# Side-chain replacements in a minibinder against a glutamine amidotransferase domain-containing protein

The target is a glutamine amidotransferase domain-containing protein from Actinomycetaceae.

Target sequence: MITTRTEPAILTSEVEMLRKLSGLDSNQLVWHRLEQSPLPPLNLDEWAGVILCGSPFDSLSPIEKKSHVQLRVEAELQDLMDQLVAKDFPFLGICYGVGTLLGHQGGKISEKYGESISAPVIELTQEGREDPITRGIPNTFRAYVGHKEACEQLPESATLLARGEACPIQLFKVKQNMYGTQFHPELDWLALKLRIIGYAASGYYQPDDQQRIIDQCIDVDVAPAHKIISNFVDMYAR

Starting binder: MRRVKIKAKNFREFYLKVKRLAEEIRREGLEDEVFLVEFNIKGGIATLPFTYDELLEFVEYYERGEEEGYADR

The two are predicted to dock like this:
Amino acid sequence: MITTRTEPAILTSEVEMLRKLSGLDSNQLVWHRLEQSPLPPLNLDEWAGVILCGSPFDSLSPIEKKSHVQLRVEAELQDLMDQLVAKDFPFLGICYGVGTLLGHQGGKISEKYGESISAPVIELTQEGREDPITRGIPNTFRAYVGHKEACEQLPESATLLARGEACPIQLFKVKQNMYGTQFHPELDWLALKLRIIGYAASGYYQPDDQQRIIDQCIDVDVAPAHKIISNFVDMYAR
Amino acid sequence: MRRVKIKAKNFREFYLKVKRLAEEIRREGLEDEVFLVEFNIKGGIATLPFTYDELLEFVEYYERGEEEGYADR
């Protein structure tokens, strides 16, 4: 798994949730902090798949406002997508990873379908209901979201697997083995609260909306969304 | 529901104050209460409900992060 977050409690919750939901130990789920160091050369024959976690980076920022770290991370992820797409290599992009994969494939990424922190209803498409990534997930379920950027228009290489009202592209795949999810399959209620605290000034939500966010997200059952992680691992790491 | 205010200059100070809060909750026998915690970290203000178990889990996440080098240096 590849991460770019730097806040310790948020990063720890992300790693621990992925370990829990995958059922993989630290030898099976190898962790790389891309904000700290470049990716080592990957021999894809040694790996079962790649998970790219969400990021605090705003990919639509003007290039002159991007940090040196962000520019390096973006360049390395572009090179990684070249390798993975060429082989249809198993990939799961979470939130930020949507823009990474779809930007590579010629999809249109914009702020048109941004979502404040909330727990919207997600609906599977016909193709989504038939895809193994959604095994055991009901046709409609709720999941946590929070993002400024989203895919506006899928590239021809992508198949839509799930949609939402405010954000039409919630789950998709490119080719057969490369998935992206705009909703967060890796969050429980505590992990979401840690993001709210850590990013209060960052624009993931408006400060005046705190009670509305609590009312929308408290007591929501997001366990169906967690199956995206366990299904991905069962498909490729077994 | 009880209200608690926590002001901290960073997440490490916030963690230490949450740890003390959890110890006080246990000492006072308030483990079944829900706590409405107002956080103020670097001028970012949030008010969120927490159970005792959630406060303990946050403490565990932070301590594990320090032991395994998750903490930003």

Every structure and every effect on binding described here is computed rather than measured.

Trial 1. G65Y adds a side chain in the binder's second helix, where glycine only grazes target T12. The replacement is expected to improve binding over the starting design, and this variant becomes the reference. The tyrosine lies against target L11 and T12, probably covering helix surface that glycine leaves bare, although contacts also shift elsewhere.

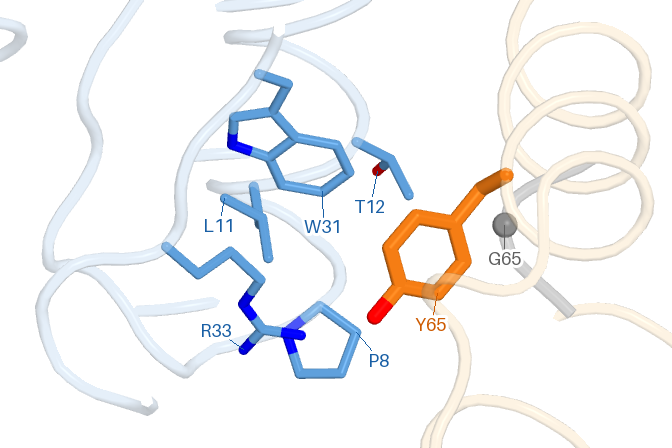
G65Y near target P8, L11, T12, W31 and R33, with the old residue gray, the new one orange and target residues blue. Here and below, any dashes link polar atoms that lie close in one sampled model; some don't hold up in repeat predictions, and the text doesn't count them.

Trial 2. F11A removes a first-helix ring that rests on target P8 and A9, while E54N neutralizes a second-helix glutamate paired with target K193. Together they yield a much looser predicted binder than the reference. A11 hardly reaches target E7, and N54 touches target L190 and hydrogen-bonds to K193. Lost packing and the lost salt bridge could both contribute.

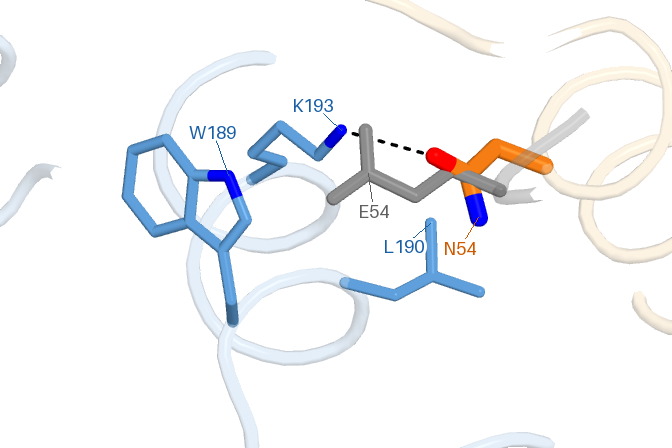
E54N beside target W189, L190 and K193.

Trial 3. Y65W enlarges the ring lying on target L11 and T12. In the model it appears to have no effect on binding, so tyrosine stays. Tryptophan keeps both contacts and reaches target W31, which suggests that tyrosine already covers the useful surface.

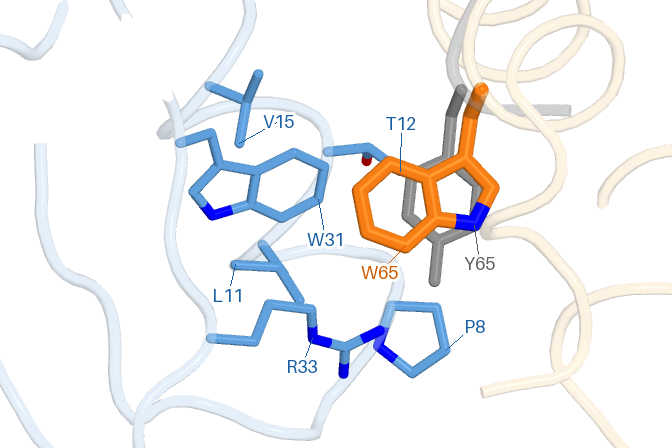
Y65W with target L11, T12, V15 and W31.

Trial 4. E54V removes the salt bridge to target K193. Y70T shortens a loop residue that leans on target W31 and hydrogen-bonds to R19 and, through the backbone, R33. The pair is expected to weaken binding severely and is dropped. The variant cannot be placed reliably on the target, so there are no new contacts to interpret.

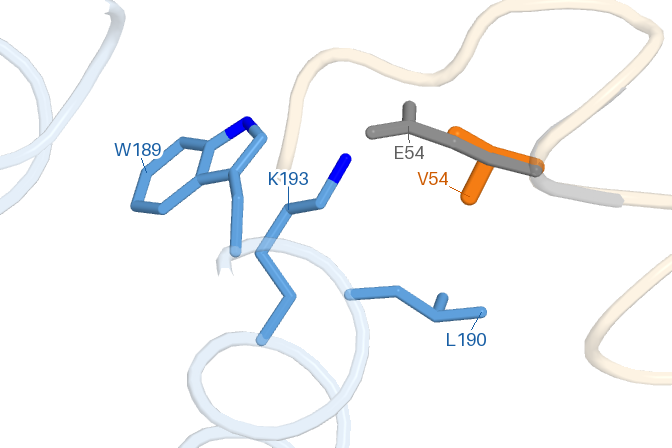
E54V superimposed on the reference pose, near target W189, L190 and K193.

Trial 5. F11N puts an amide in place of the ring on target P8 and A9, and F39W enlarges a second-strand residue touching target I197. Applied to the reference, they yield a looser predicted binder. W39 still meets target I197, but N11 retains only target P8. Reduced packing at position 11 is a plausible cause, though the bulk of W39 cannot be excluded.

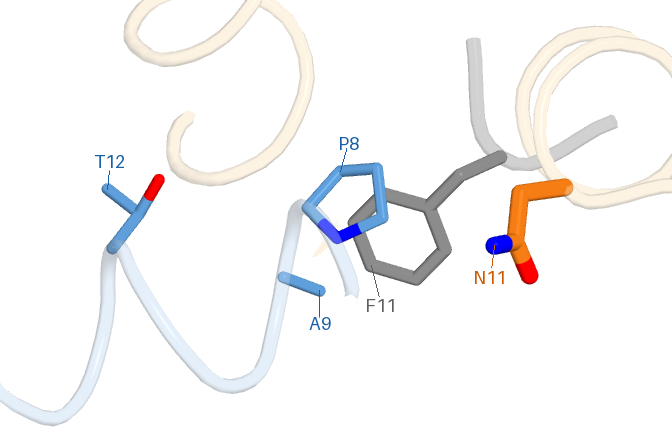
F11N beside target P8, A9 and T12.

Trial 6. F58W widens a second-helix ring that contacts target L194, and E68K reverses a loop charge paired with target R19. The combination appears to leave modelled binding unchanged and is not kept. W58 adds target I197, while K68 loses the salt bridge and merely brushes target S26. Either both effects are small or they cancel.

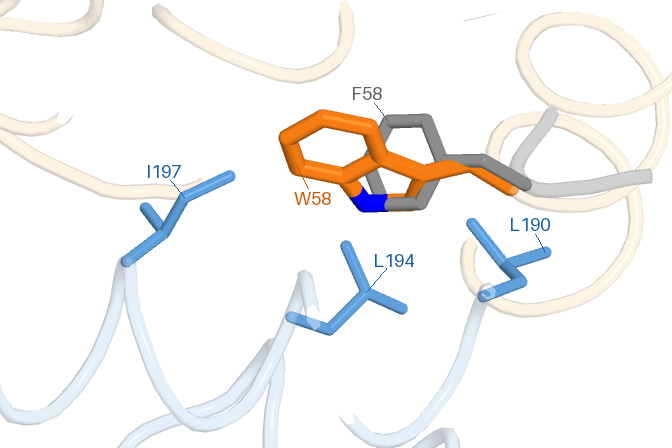
F58W, made alongside E68K, with target L190, L194 and I197.

Trial 7. F58W now comes alone, again replacing the ring on target L194. It is expected to leave binding as is, and F58 stays. The added contact with target I197 recurs without evident benefit. Read with trial 6, this implies that the bridge from binder E68 to target R19 contributes little.

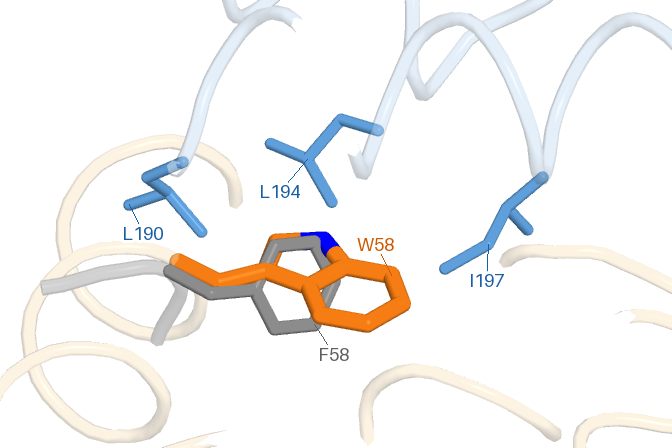
F58W alone, with target L190, L194 and I197.

Trial 8. F50D puts a carboxylate on the third strand, where phenylalanine nestles among target L190, K193 and I197. This yields a far looser binder in the prediction. D50 forms a salt bridge with target K193 but gives up the ring's packing. An exposed ion pair probably cannot repay the loss of that buried nonpolar surface.

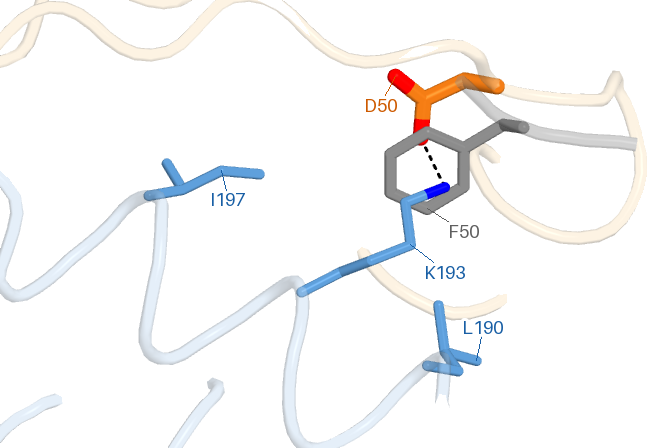
F50D among target L190, K193 and I197.

Trial 9. F11W enlarges the ring on target P8 and A9, and Y61I replaces a second-helix tyrosine lying against target E16. Together they appear to have no effect on computed binding, and neither is carried forward. W11 spreads over target E7 through I10 and G198, while I61 shifts to target A9, T12 and S13. A gain at one position may be masking a loss at the other.

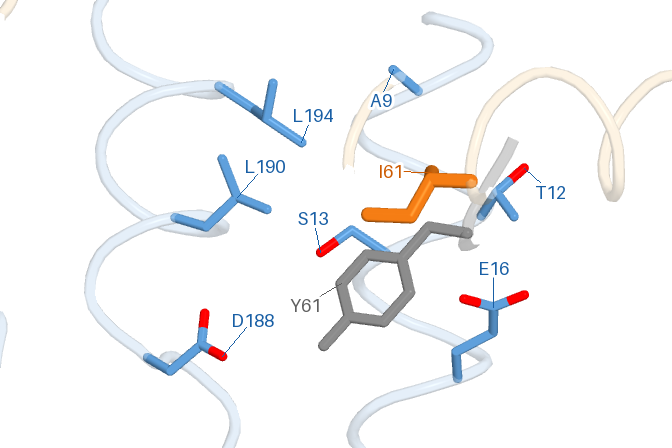
Y61I with target A9, T12, S13 and E16.

Trial 10. L48V shortens a third-strand side chain seated among target K193, I196, I197 and I214, and F58R puts a charge in place of the ring on target L194. The pair is expected to weaken binding greatly. V48 no longer reaches target I196. R58 keeps target L194 and hydrogen-bonds to T12 and the A9 backbone. Thinner packing, a charge in nonpolar surroundings, or both may be responsible.

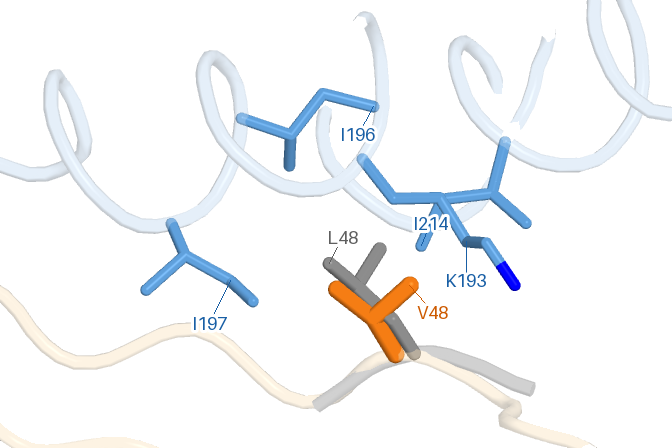
L48V among target K193, I196, I197 and I214.

Trial 11. I41L reshapes a second-strand residue touching target A201, and R64Q neutralizes a second-helix arginine paired with target E16. They yield a looser predicted binder than the reference. L41 makes no consistent contact, and Q64 lies against target T12 and E16 without the salt bridge. Either loss could account for the result.

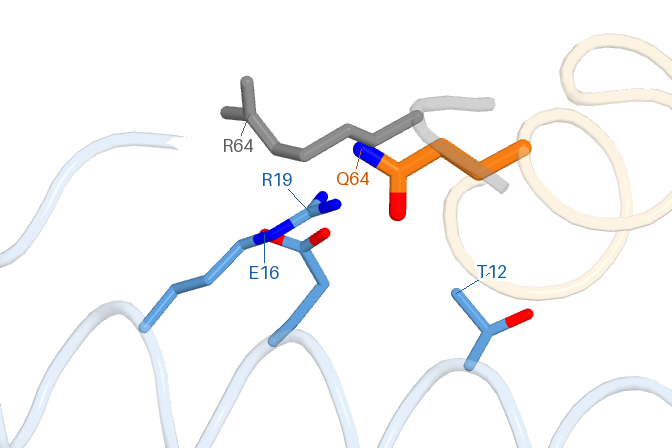
R64Q beside target T12, E16 and R19.

Trial 12. F11W again replaces the ring on target P8 and A9, this time with E68P, which removes the loop's bridge to target R19. The pair appears to improve modelled binding, and both replacements enter the reference. W11 covers target E7 through I10 and G198, while P68 has no lasting contact. Binder Y65 also moves off target L11 and T12 and rests on P8. The broad indole is an attractive explanation, but it brings no net gain in trial 9, and proline may help by stiffening the loop.

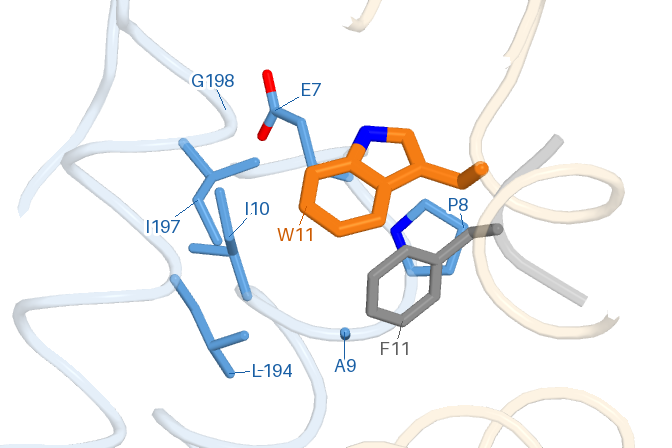
F11W with target E7, P8, A9, I10 and G198.

Trial 13. F50E puts an acid in place of the ring among target L190, K193 and I197, and Y65A trims the tyrosine on target P8. They are expected to weaken binding sharply. A65 still touches target P8, while E50 trades packing for a salt bridge to target K193. The resemblance to F50D points to position 50, though Y65A may share the cost.

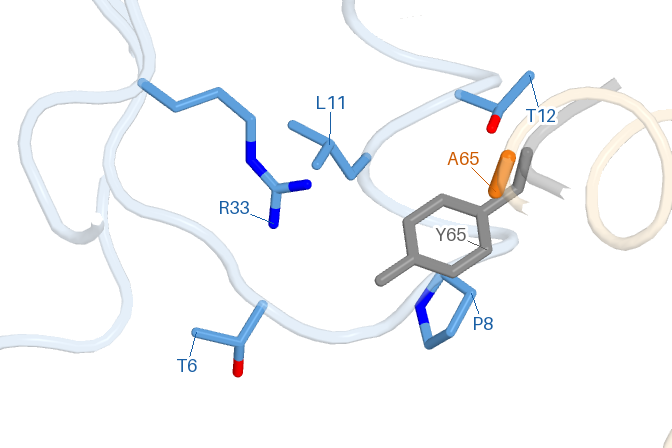
Y65A near target P8, L11, T12 and R33.

Trial 14. I41F enlarges a side chain that now only skims target I197, and R73N replaces the terminal arginine, which makes a backbone hydrogen bond to target R19. Applied to the reference, they yield a tighter predicted binder, and both are carried forward. F41 lies on target I197 and G198. N73 settles against target H32 and R33, hydrogen-bonding to the R33 backbone and to S37. Fuller packing and a better anchored tail may both help, but their shares cannot be separated.

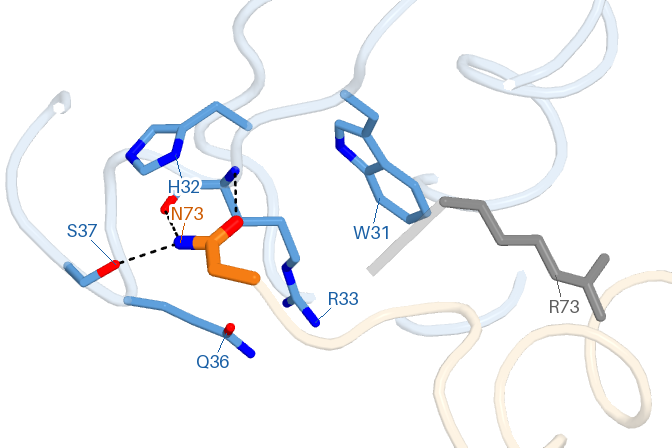
R73N near target H32, R33 and S37, with the earlier binder superimposed on the new pose.

Trial 15. E54R reverses the charge paired with target K193. In the model it appears to impair binding badly. R54 scarcely reaches target L190, and the salt bridge is gone, probably giving way to repulsion. This single replacement suggests that losing the acid also matters in trials 2 and 4.

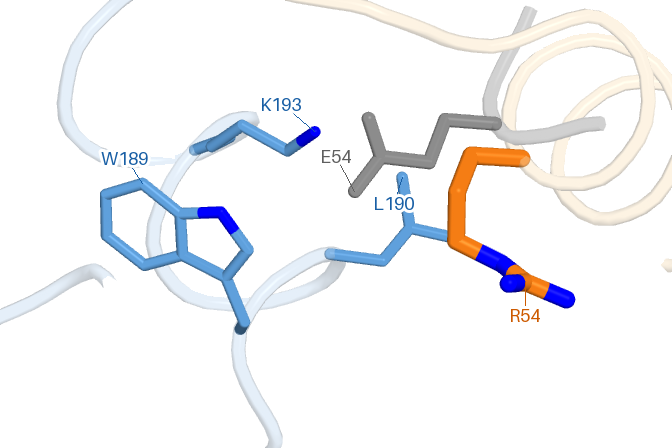
E54R beside target W189, L190 and K193.

Trial 16. Y70E replaces the loop tyrosine, which now lies against target T12, E16 and W31 and hydrogen-bonds to E16. It is expected to weaken binding by a wide margin. E70 leaves that site and only grazes target T6 and P8. The site probably needs the ring, and target E16 may repel a second carboxylate.

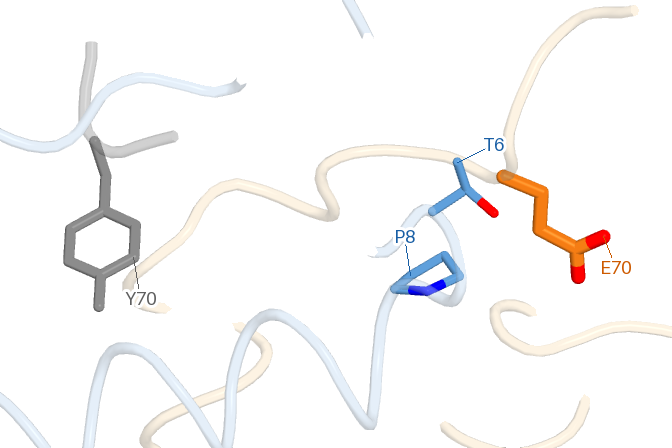
Y70E near target T6 and P8, with the earlier binder superimposed on the new pose.

The best design overall comes from trial 14. It carries F11W, I41F, G65Y, E68P and R73N, and is predicted to bind far better than the start, with a confidently modelled interface.

Final binder: MRRVKIKAKNWREFYLKVKRLAEEIRREGLEDEVFLVEFNFKGGIATLPFTYDELLEFVEYYERYEEPGYADN

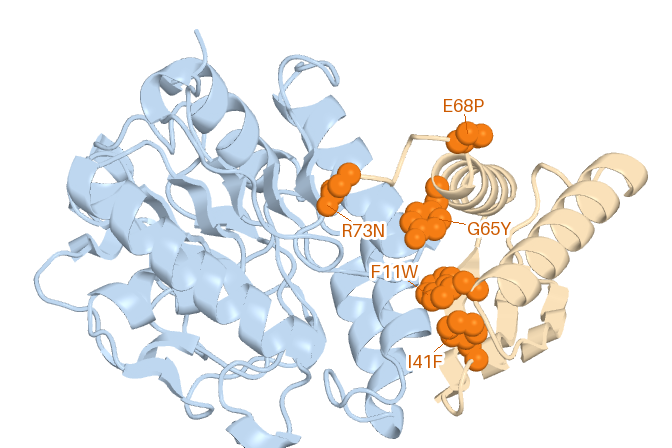
The final complex, with the target pale blue, the binder pale orange and side chains that differ from the start as orange spheres.

The predictions favor generous nonpolar cover over the target helix bearing L190, K193, L194 and I197. Binder F50 is the clearest case, supported by L48, F39, F41 and F58, where tryptophan serves equally well. They also favor an acid at binder position 54 opposite target K193 and, less certainly, arginine at 64 opposite target E16.

Around the target's N-terminal helix, the preference is for aromatic binder residues: tyrosine at 70, tyrosine or tryptophan at 65, and probably a large ring at 11. In the binder's tail, position 68 seems not to need its charge, and N73 offers hydrogen bonds to the target. The evidence for W11, F41, P68 and N73 comes only from paired replacements.

The predictions argue against acids at binder positions 50 and 70 and a positive charge at 54. More tentatively, they disfavor smaller side chains at 11 and 48 and a charge at 58. On this surface, a new salt bridge is not expected to make up for a well-packed ring.